Client: The target is a DUF3088 domain-containing protein from Sphingopyxis: MCMQPMLYLLKPADEDPPVVCPESALVEGLLVYYPAILDAVGVKRIGFARPRPDLVAALGEAYQGAPVLHFPKGAETPADAEATPEGERFLAGPDAIASYFASLGLAGRLAS

The starting antibody Fv, numbered sequentially along its heavy (HC) and light (LC) chains, is: VH: EVQLVESGGGLVQPGGSLRLSCAASGFYVSALTMSWVRQAPGKGLEWVATIEAGSGNTYYLDSVKGRFTISRDSSKNTLYLQMNSLRAEDTAVYYCAPEQDYAFDYWGQGTLVTVSS VL: DIQMTQSPSSLSASVGDRVTITCKASQNIKDKLAWYQQKPGKAPKTLIYLASFLFTGVPSRFSGSGSGTDFTLTISSLQPEDFATYFCLQNDGKTATFGQGTKVEIK

Predicted starting complex, target first:
């Protein structure tokens, strides 16, 4: 069974006015520019405010940052992937995630 | 469950050195941006140094630049603060804390550094 | 360097009072502001992050507001356990600055 990595993105916060995570919005923009990414990863759009139960279940309570790309167990991961003490592997932040997509030929590189 | 235990504080003369340790459990110190924050007795909180998740880039309070070094050892899951050329104004309780959403979520109980003749 | 000016430096209030504490940043920090509670001899505890979001387990009588340069922490009905010193923090993931603190005492 070959499971895909899961990309976690924050939805705009349900505030008045709404609050947007700029890093999640950046990655959303990549999905719009490069829809083939969606063939390689699943996407979960999760609530902005903590607790973030899906991230806590995936990575533990200390790792609630988003955007995050979480790799399934046993998957090949890039050399710069982080690890949890429970052995979960992930990339945190738009730069690491975008570089990974670019390394697979799925997206362009982020301008510096 | 997240835990942070600071240690290595003590009494030291001006000009001396100490190395503080922050042992973490429940997460790896390399995966989260980590900071040292201090509090002089009876005074407010003061940020001291940060080491960024992943990259390891470091940033310092101006008054400690060149004297203090933040570092981490992934094999021991421990954050360090090497403090050299200590001054009386460095006397404080030192806390370590990981950062998420631009806030420090968890704090240890701190370790006291006293710089005095 | 960003300066954080917190006011008042102290206040006296009764149980049930509405308490308001403010922080002013020397430049636009958007919503990158947190509020902390600290009791004597204890480590600080997070109350509010990103200006207005309650940290896990924080009672709903605490609320935060503001963006840009002017920020407010409100305790809608002060309780006996709310005696503490309160600090704001600006943090951009690289450097950080705390306000001077506000001591809240029983009248």
């Amino acid at each position: 069974m070959c499971m895909q990595p899961m990309l976690y993105l924050l939805k705009p916060a349900d505030e008045d006015p709404p609050v947007v995570c700029p890093e999640s919005a950046l990655v959303e923009g990549l999905l719009v520019y490069y829809p083939a990414i969606l063939d390689a990863v699943g996407v979960k759009r999760i609530g902005f405010a903590r607790p973030r139960p899906d991230l806590v279940a995936a990575l533990g309570e200390a790792y609630q940052g988003a955007p995050v790309l979480h790799f399934p167990k046993g998957a090949e991961t890039p050399a710069d992937a982080e690890a949890t003490p429970e052995g979960e592997r992930f990339l945190a932040g738009p730069d690491a995630i975008a570089s990974y997509f670019a390394s697979l030929g799925l997206a362009g590189r982020l301008a510096s | 469950e997240v835990q942070l235990v600071e240690s290595g504080g003590g009494l030291v003369q001006p000009g001396g050195s100490l190395r503080l340790s922050c042992a973490a459990s429940g997460f790896y110190v390399s995966a989260l941006t980590m900071s040292w924050v201090r509090q002089a007795p009876g005074k407010g909180l003061e940020w001291v140094a940060t080491i960024e998740a992943g990259s390891g880039n470091t940033y310092y309070l101006d008054s400690v630049k060149g004297r203090f070094t933040i570092s981490r050892d992934s094999s021991k899951n421990t954050l360090y603060l090497q403090m050299n050329s200590l001054r009386a104004e460095d006397t404080a309780v030192y806390y370590c804390a990981p950062e998420q959403d631009y806030a420090f979520d968890y704090w240890g109980q701190g370790t006291l550094v006293t710089v005095s003749s | 360097d960003i300066q954080m000016t917190q006011s008042p430096s102290s206040l006296s209030a009764s149980v049930g009072d509405r308490v308001t504490i403010t922080c002013k940043a020397s430049q636009n920090i958007k919503d990158k502001l947190a509020w902390y509670q600290q009791k004597p001899g204890k480590a600080p505890k997070t109350l509010i992050y990103l200006a207005s979001f309650l940290f896990t387990g924080v009672p709903s009588r605490f609320s935060g507001s503001g963006s840009g340069t002017d920020f407010t922490l409100t305790i809608s009905s002060l309780q006996p356990e709310d005696f503490a010193t309160y600090f704001c923090l600006q943090n951009d993931g690289k450097t950080a600055t705390f306000g001077q603190g506000t001591k809240v005492e029983i009248k």

Consultant: All structures and outcomes here are computed predictions, untested by experiment.

Client: The first variant has F to V at HC position 27 and A to F at HC position 31. F27 rests against target A62 and Y63, and A31 against target Y63 and E82. Is it a gain or a loss for binding?

Consultant: A large predicted loss, with no reliable pose. Shrinking one side chain may leave a gap while enlarging the other crowds the target. The starting design remains the baseline.

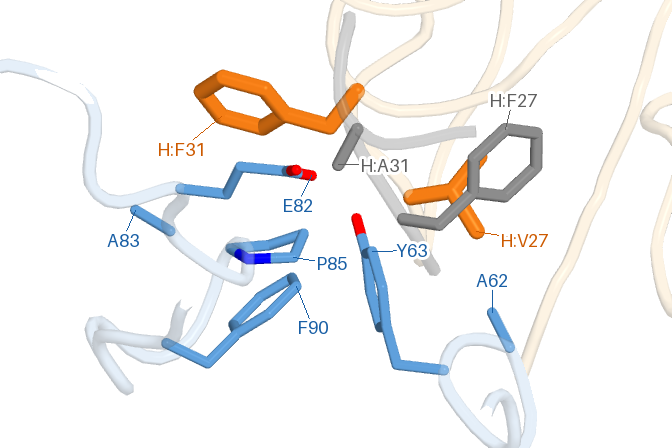
HC F to V at 27 and A to F at 31 (old side chains gray, new orange), with target A62, Y63 and E82 (blue). Dashes in these pictures mark polar contacts in a single prediction; the text goes by what most predictions agree on, which may be fewer bonds.

Client: Take G to R at HC position 26 and D to F at HC position 105. G26 grazes target A62, Y63 and P85; D105 salt-bridges target R50. Would this improve on the baseline?

Consultant: Yes, a predicted improvement, and both edits carry forward. R26 salt-bridges target E86, and F105 lies against target R50. HC Y106 gains packing and a hydrogen bond with target E61, while HC V2 loses its backbone bond there and LC F55 leaves target R50. The new contacts apparently outweigh those lost, though neither edit can take sole credit.

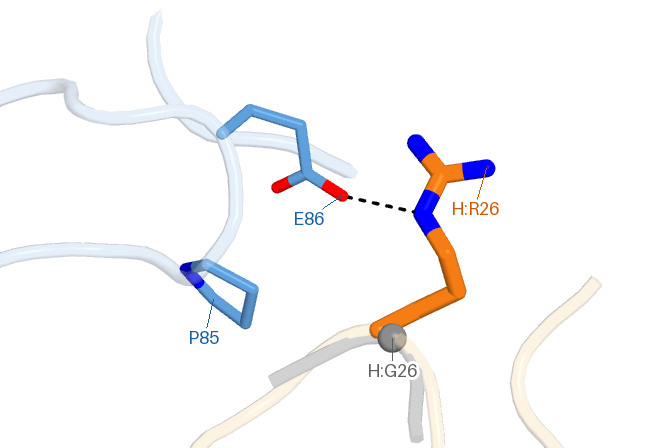
HC G to R at 26, with target P85 and E86.

Client: Do R to G at HC position 26 and L to A at HC position 32 make the association less stable? R26 pairs with target E86; L32 only brushes target A62.

Consultant: Yes, much less stable in the prediction, so both are dropped. No dependable pose emerges. Losing the salt bridge probably hurts, and L32 may support its loop's shape.

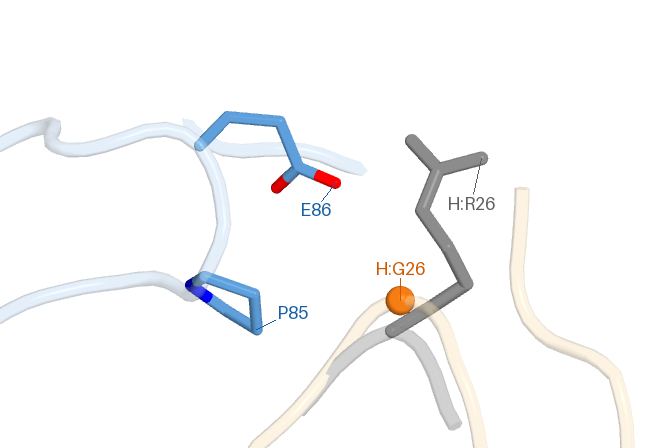
HC R to G at 26, with target P85 and E86.

Client: Do Y to L at HC position 106 and T to P at LC position 56 affect binding at all? Y106 packs against and hydrogen-bonds target E61; T56 skims target R50 and P51.

Consultant: Yes, they weaken predicted binding, so the baseline stays. P56 meets target R50 and P51, but L106 makes no lasting contact, and HC F105 leaves target R50. Leucine lacks tyrosine's hydroxyl, which may be part of the cost.

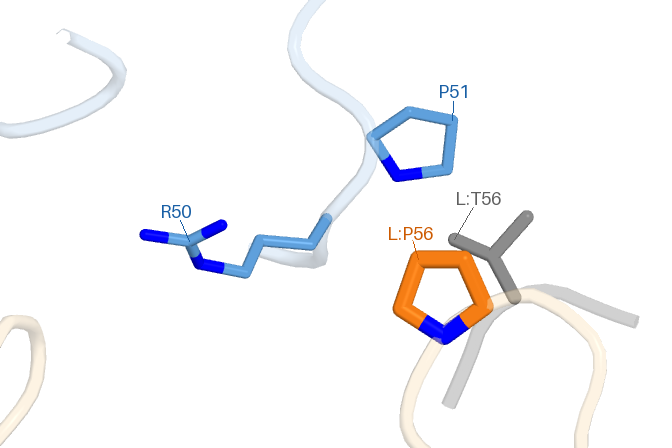
LC T to P at 56, with target R50 and P51.

Client: Consider Y to R at HC position 28 and A to S at HC position 31. Y28 touches target A83, T84 and P85, and its backbone hydrogen-bonds target Y63, which A31 also touches. Is this deleterious?

Consultant: No, it is predicted to be advantageous and becomes the baseline. R28 keeps the backbone bond and the target P85 contact. S31 still touches target Y63 and adds a hydrogen bond to target E82. A small hydroxyl and a positive charge plausibly suit this acidic stretch.

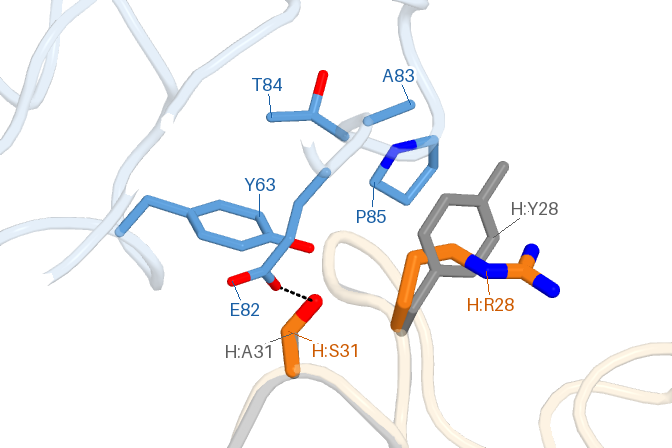
HC Y to R at 28 and A to S at 31, with target Y63, E82 and P85.

Client: Give a verdict on Y to N at LC position 49 and F to Y at LC position 53. Y49 packs against target R50 and hydrogen-bonds its backbone; F53 nestles among target A13, E15, V19, F48 and A49. Tighter, looser or the same?

Consultant: Far looser, as modelled, and neither is kept. The pose is uncertain. Asparagine may be too short to replace Y49, and the added hydroxyl may fit poorly in a largely nonpolar patch.

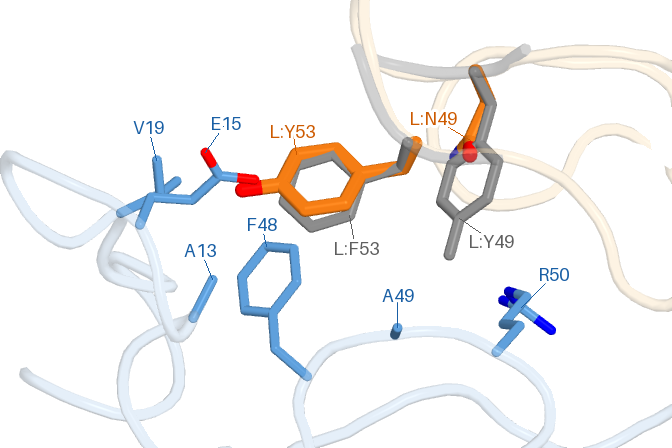
LC Y to N at 49 and F to Y at 53, with target V19, F48 and R50.

Client: Is F to V at HC position 27 with T to I at LC position 56 a gain or a loss? F27 contacts target A62 and Y63; T56 contacts target P51.

Consultant: Seemingly a large loss in computed binding; the baseline holds. I56 retains target P51, but V27 reaches only target A62, and HC S31 switches its hydrogen bond from target E82 to Y63. The phenyl ring may help seat this loop.

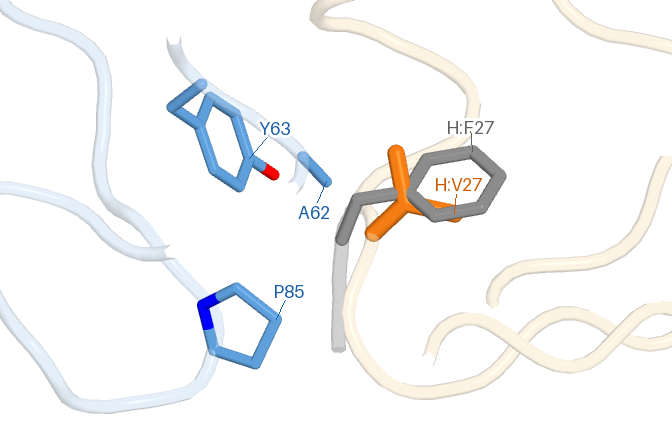
HC F to V at 27, with target A62 and Y63.

Client: Would S to R at HC position 31 and T to H at LC position 56 improve our hit? S31 touches target Y63 and hydrogen-bonds target E82; T56 touches target P51.

Consultant: No, a major predicted setback, so neither carries forward. R31 salt-bridges target E82 but leaves target Y63, while H56 keeps target P51. These contacts hardly explain so large a drop; arginine may be too bulky here.

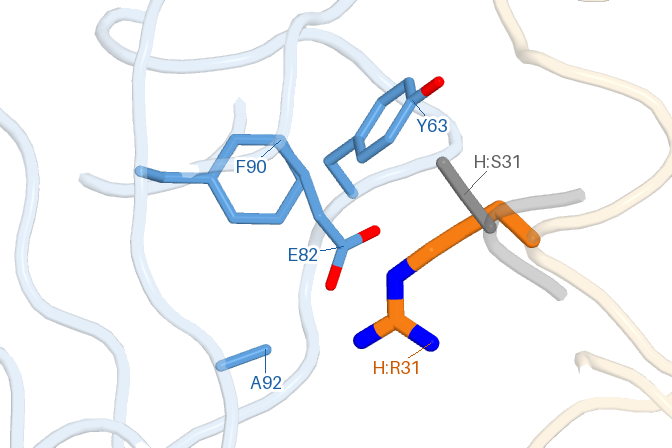
HC S to R at 31, with target Y63 and E82.

Client: Do Y to T at HC position 106 and Y to M at LC position 49 destabilize the association? Both tyrosines pack and hydrogen-bond, Y106 with target E61 and Y49 with target R50.

Consultant: Yes, predicted stability falls sharply, and the baseline stands. T106 has no persistent contact, and M49 touches target R50 without bonding to its backbone. New hydrogen bonds elsewhere apparently cannot make up for the two tyrosines.

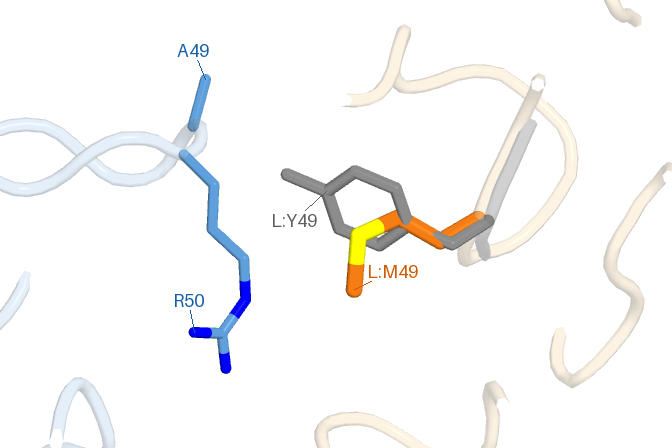
LC Y to M at 49, with target A49 and R50.

Client: Do F to H at HC position 27 and F to L at LC position 53 do anything to binding? F27 meets target A62 and Y63; F53 covers the patch around target V19 and F48.

Consultant: Yes, they greatly weaken modelled binding and are discarded. H27 keeps both neighbours, but L53 holds only target E15 and F48, losing A13, V19 and A49. Leucine probably covers the patch less well, and histidine's polarity may also cost something.

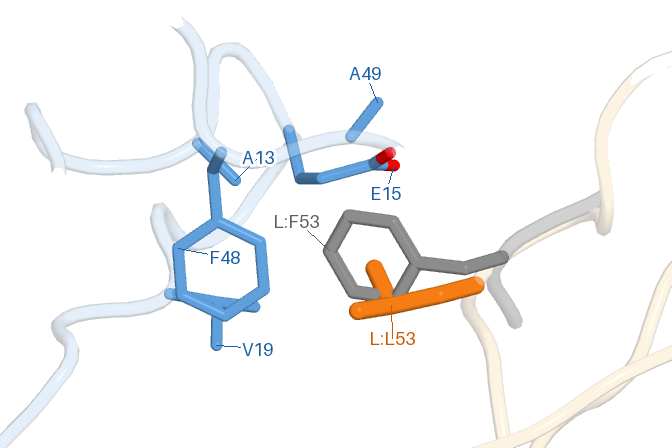
LC F to L at 53, with target A13, E15, V19, F48 and A49.

Client: Is R to N at HC position 28 with F to Y at LC position 53 deleterious? R28 touches target P85 and bonds through its backbone to target Y63; F53 fills that same patch.

Consultant: Yes, it is predicted to be deleterious, leaving the baseline unchanged. N28 keeps those contacts and adds a hydrogen bond to the backbone of target A83, but Y53 loses target A13 and V19. The hydroxyl may displace the ring.

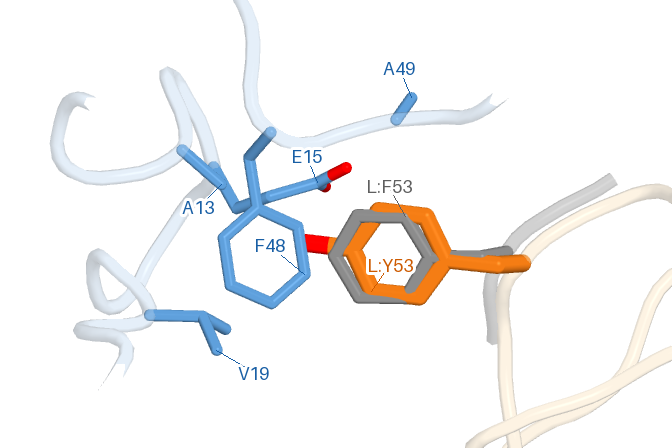
LC F to Y at 53, with target A13, V19 and F48.

Client: Take Y to A at HC position 106 and F to L at LC position 53. Y106 hydrogen-bonds target E61; F53 lies on the patch around target F48. Tighter, looser or the same?

Consultant: Much looser by prediction, so the baseline remains. With no trustworthy pose, I can only infer that removing both rings strips away too much packing.

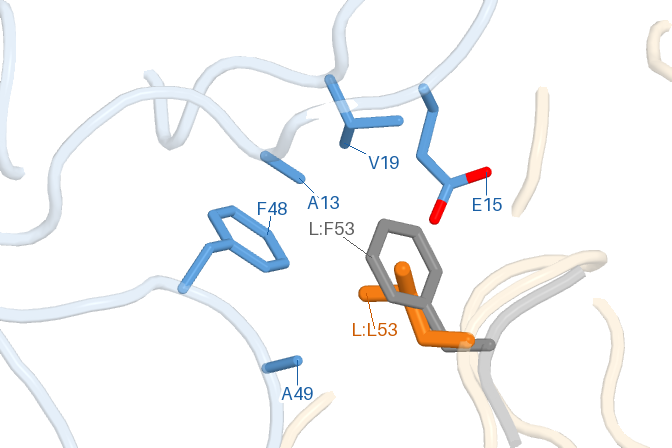
LC F to L at 53, with target V19, F48 and A49.

Client: Is S to T at HC position 31 with F to Y at LC position 53 a gain or a loss? S31 engages target Y63 and E82; F53 spans target A13, E15, V19, F48 and A49.

Consultant: A predicted loss, and it is set aside. T31 hydrogen-bonds target Y63 and packs against it, E82 and F90, but lacks serine's bond to E82. Y53 keeps only target F48 and A49, again suggesting that tyrosine fits poorly.

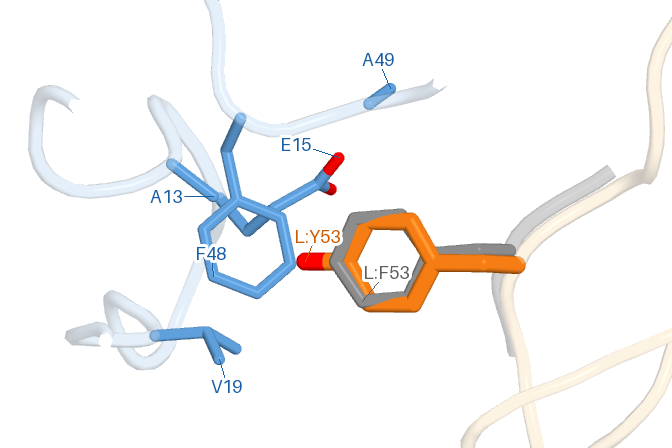
LC F to Y at 53, with target E15, F48 and A49.

Client: Would L to F at HC position 32 and D to N at HC position 101 improve the baseline? L32 grazes target A62; D101 salt-bridges target R50 and R52.

Consultant: No, a severe computed setback, so neither stays. No clear pose forms. Neutral asparagine cannot make those salt bridges, a likely cause, though the larger F32 could also disturb its loop.

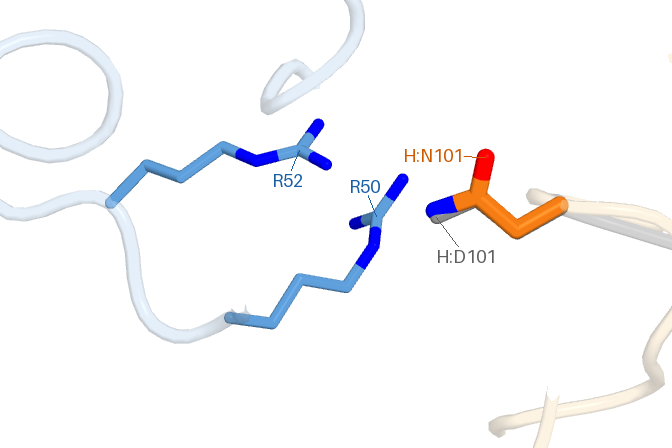
HC D to N at 101, laid onto the earlier design's pose, with target R50 and R52.

Client: Do R to M at HC position 28 and S to K at HC position 31 make the association less stable? R28 contacts target Y63 and P85; S31 contacts target Y63 and E82.

Consultant: Yes, far less stable as modelled; the baseline is retained. The binder has no convincing placement. Like phenylalanine and arginine, lysine may be too large for position 31, although each comes with another edit.

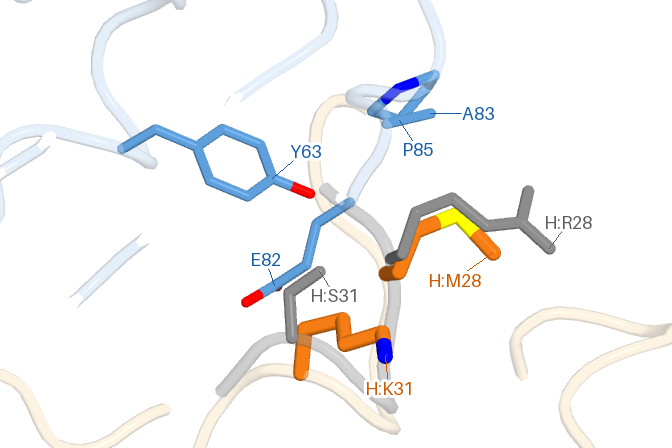
HC R to M at 28 and S to K at 31, with target Y63, E82 and P85.

Client: Do G to K at HC position 54 and D to L at LC position 31 affect binding? Neither old residue consistently touches the target.

Consultant: Yes, they strengthen predicted binding, making this the baseline. HC K54 packs against and salt-bridges target E82, while LC L31 meets target V19. Both may help by extending the interface with matching chemistry, positive against acidic and nonpolar against nonpolar.

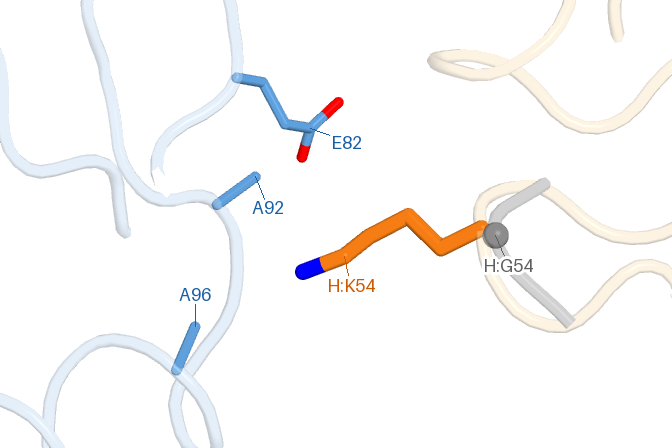
HC G to K at 54, with target E82, A92 and A96.

Client: Is K to F at HC position 54 with S to R at LC position 52 deleterious? K54 salt-bridges target E82; S52 just brushes target E15.

Consultant: Yes, deleterious in the prediction, so both are dropped. F54 packs against target E82 and A92 without a salt bridge, and HC S31 loses its hydrogen bond to target E82. LC R52 only skims target E15, D16 and P17. Depriving that target E82 carboxylate of polar partners probably hurts.

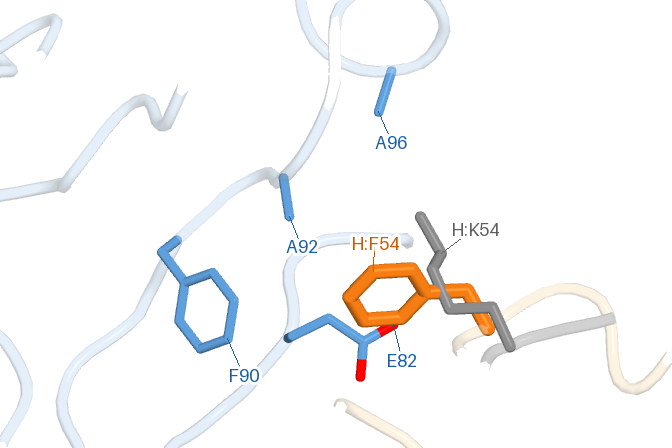
HC K to F at 54, with target E82, F90 and A92.

Client: Which design is best overall?

Consultant: The current baseline, predicted to bind far better than the start. It carries HC R26, R28, S31, K54 and F105, plus LC L31: VH: EVQLVESGGGLVQPGGSLRLSCAASRFRVSSLTMSWVRQAPGKGLEWVATIEAKSGNTYYLDSVKGRFTISRDSSKNTLYLQMNSLRAEDTAVYYCAPEQDYAFFYWGQGTLVTVSS VL: DIQMTQSPSSLSASVGDRVTITCKASQNIKLKLAWYQQKPGKAPKTLIYLASFLFTGVPSRFSGSGSGTDFTLTISSLQPEDFATYFCLQNDGKTATFGQGTKVEIK

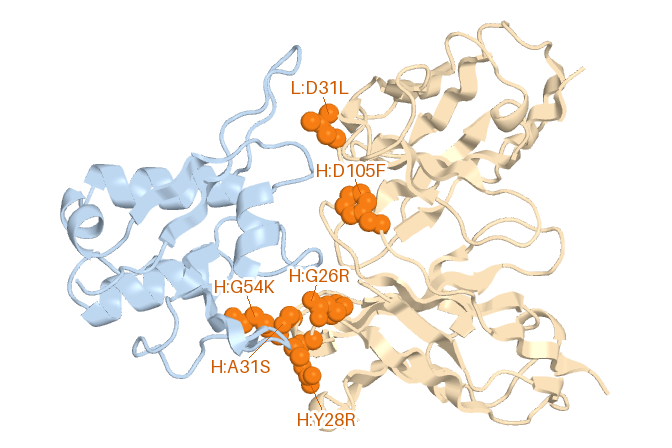
The final complex, target pale blue and binder pale orange, with side chains that differ from the start as orange spheres.

Client: What does this target want from a binder?

Consultant: The predictions favor complementary charges: HC R26 against target E86, HC K54 against target E82, and HC D101 against target R50 and R52. They favor a small serine at HC 31 to hydrogen-bond target E82, alongside HC R28, whose backbone bonds to target Y63.

They also favor aromatic packing: phenylalanine at HC 27 against target A62 and Y63, and at LC 53 on the patch around target V19 and F48, flanked by LC L31. Tyrosines at LC 49 and HC 106 add hydrogen bonds to target R50 and E61 respectively, while HC F105 rests on target R50.

They disfavor shrinking the rings at HC 27, HC 106, LC 49 or LC 53, adding a hydroxyl at LC 53, placing bulk at HC 31, and removing the charges at HC 26, 54 or 101. Because every variant pairs two edits, each single-position preference remains an inference.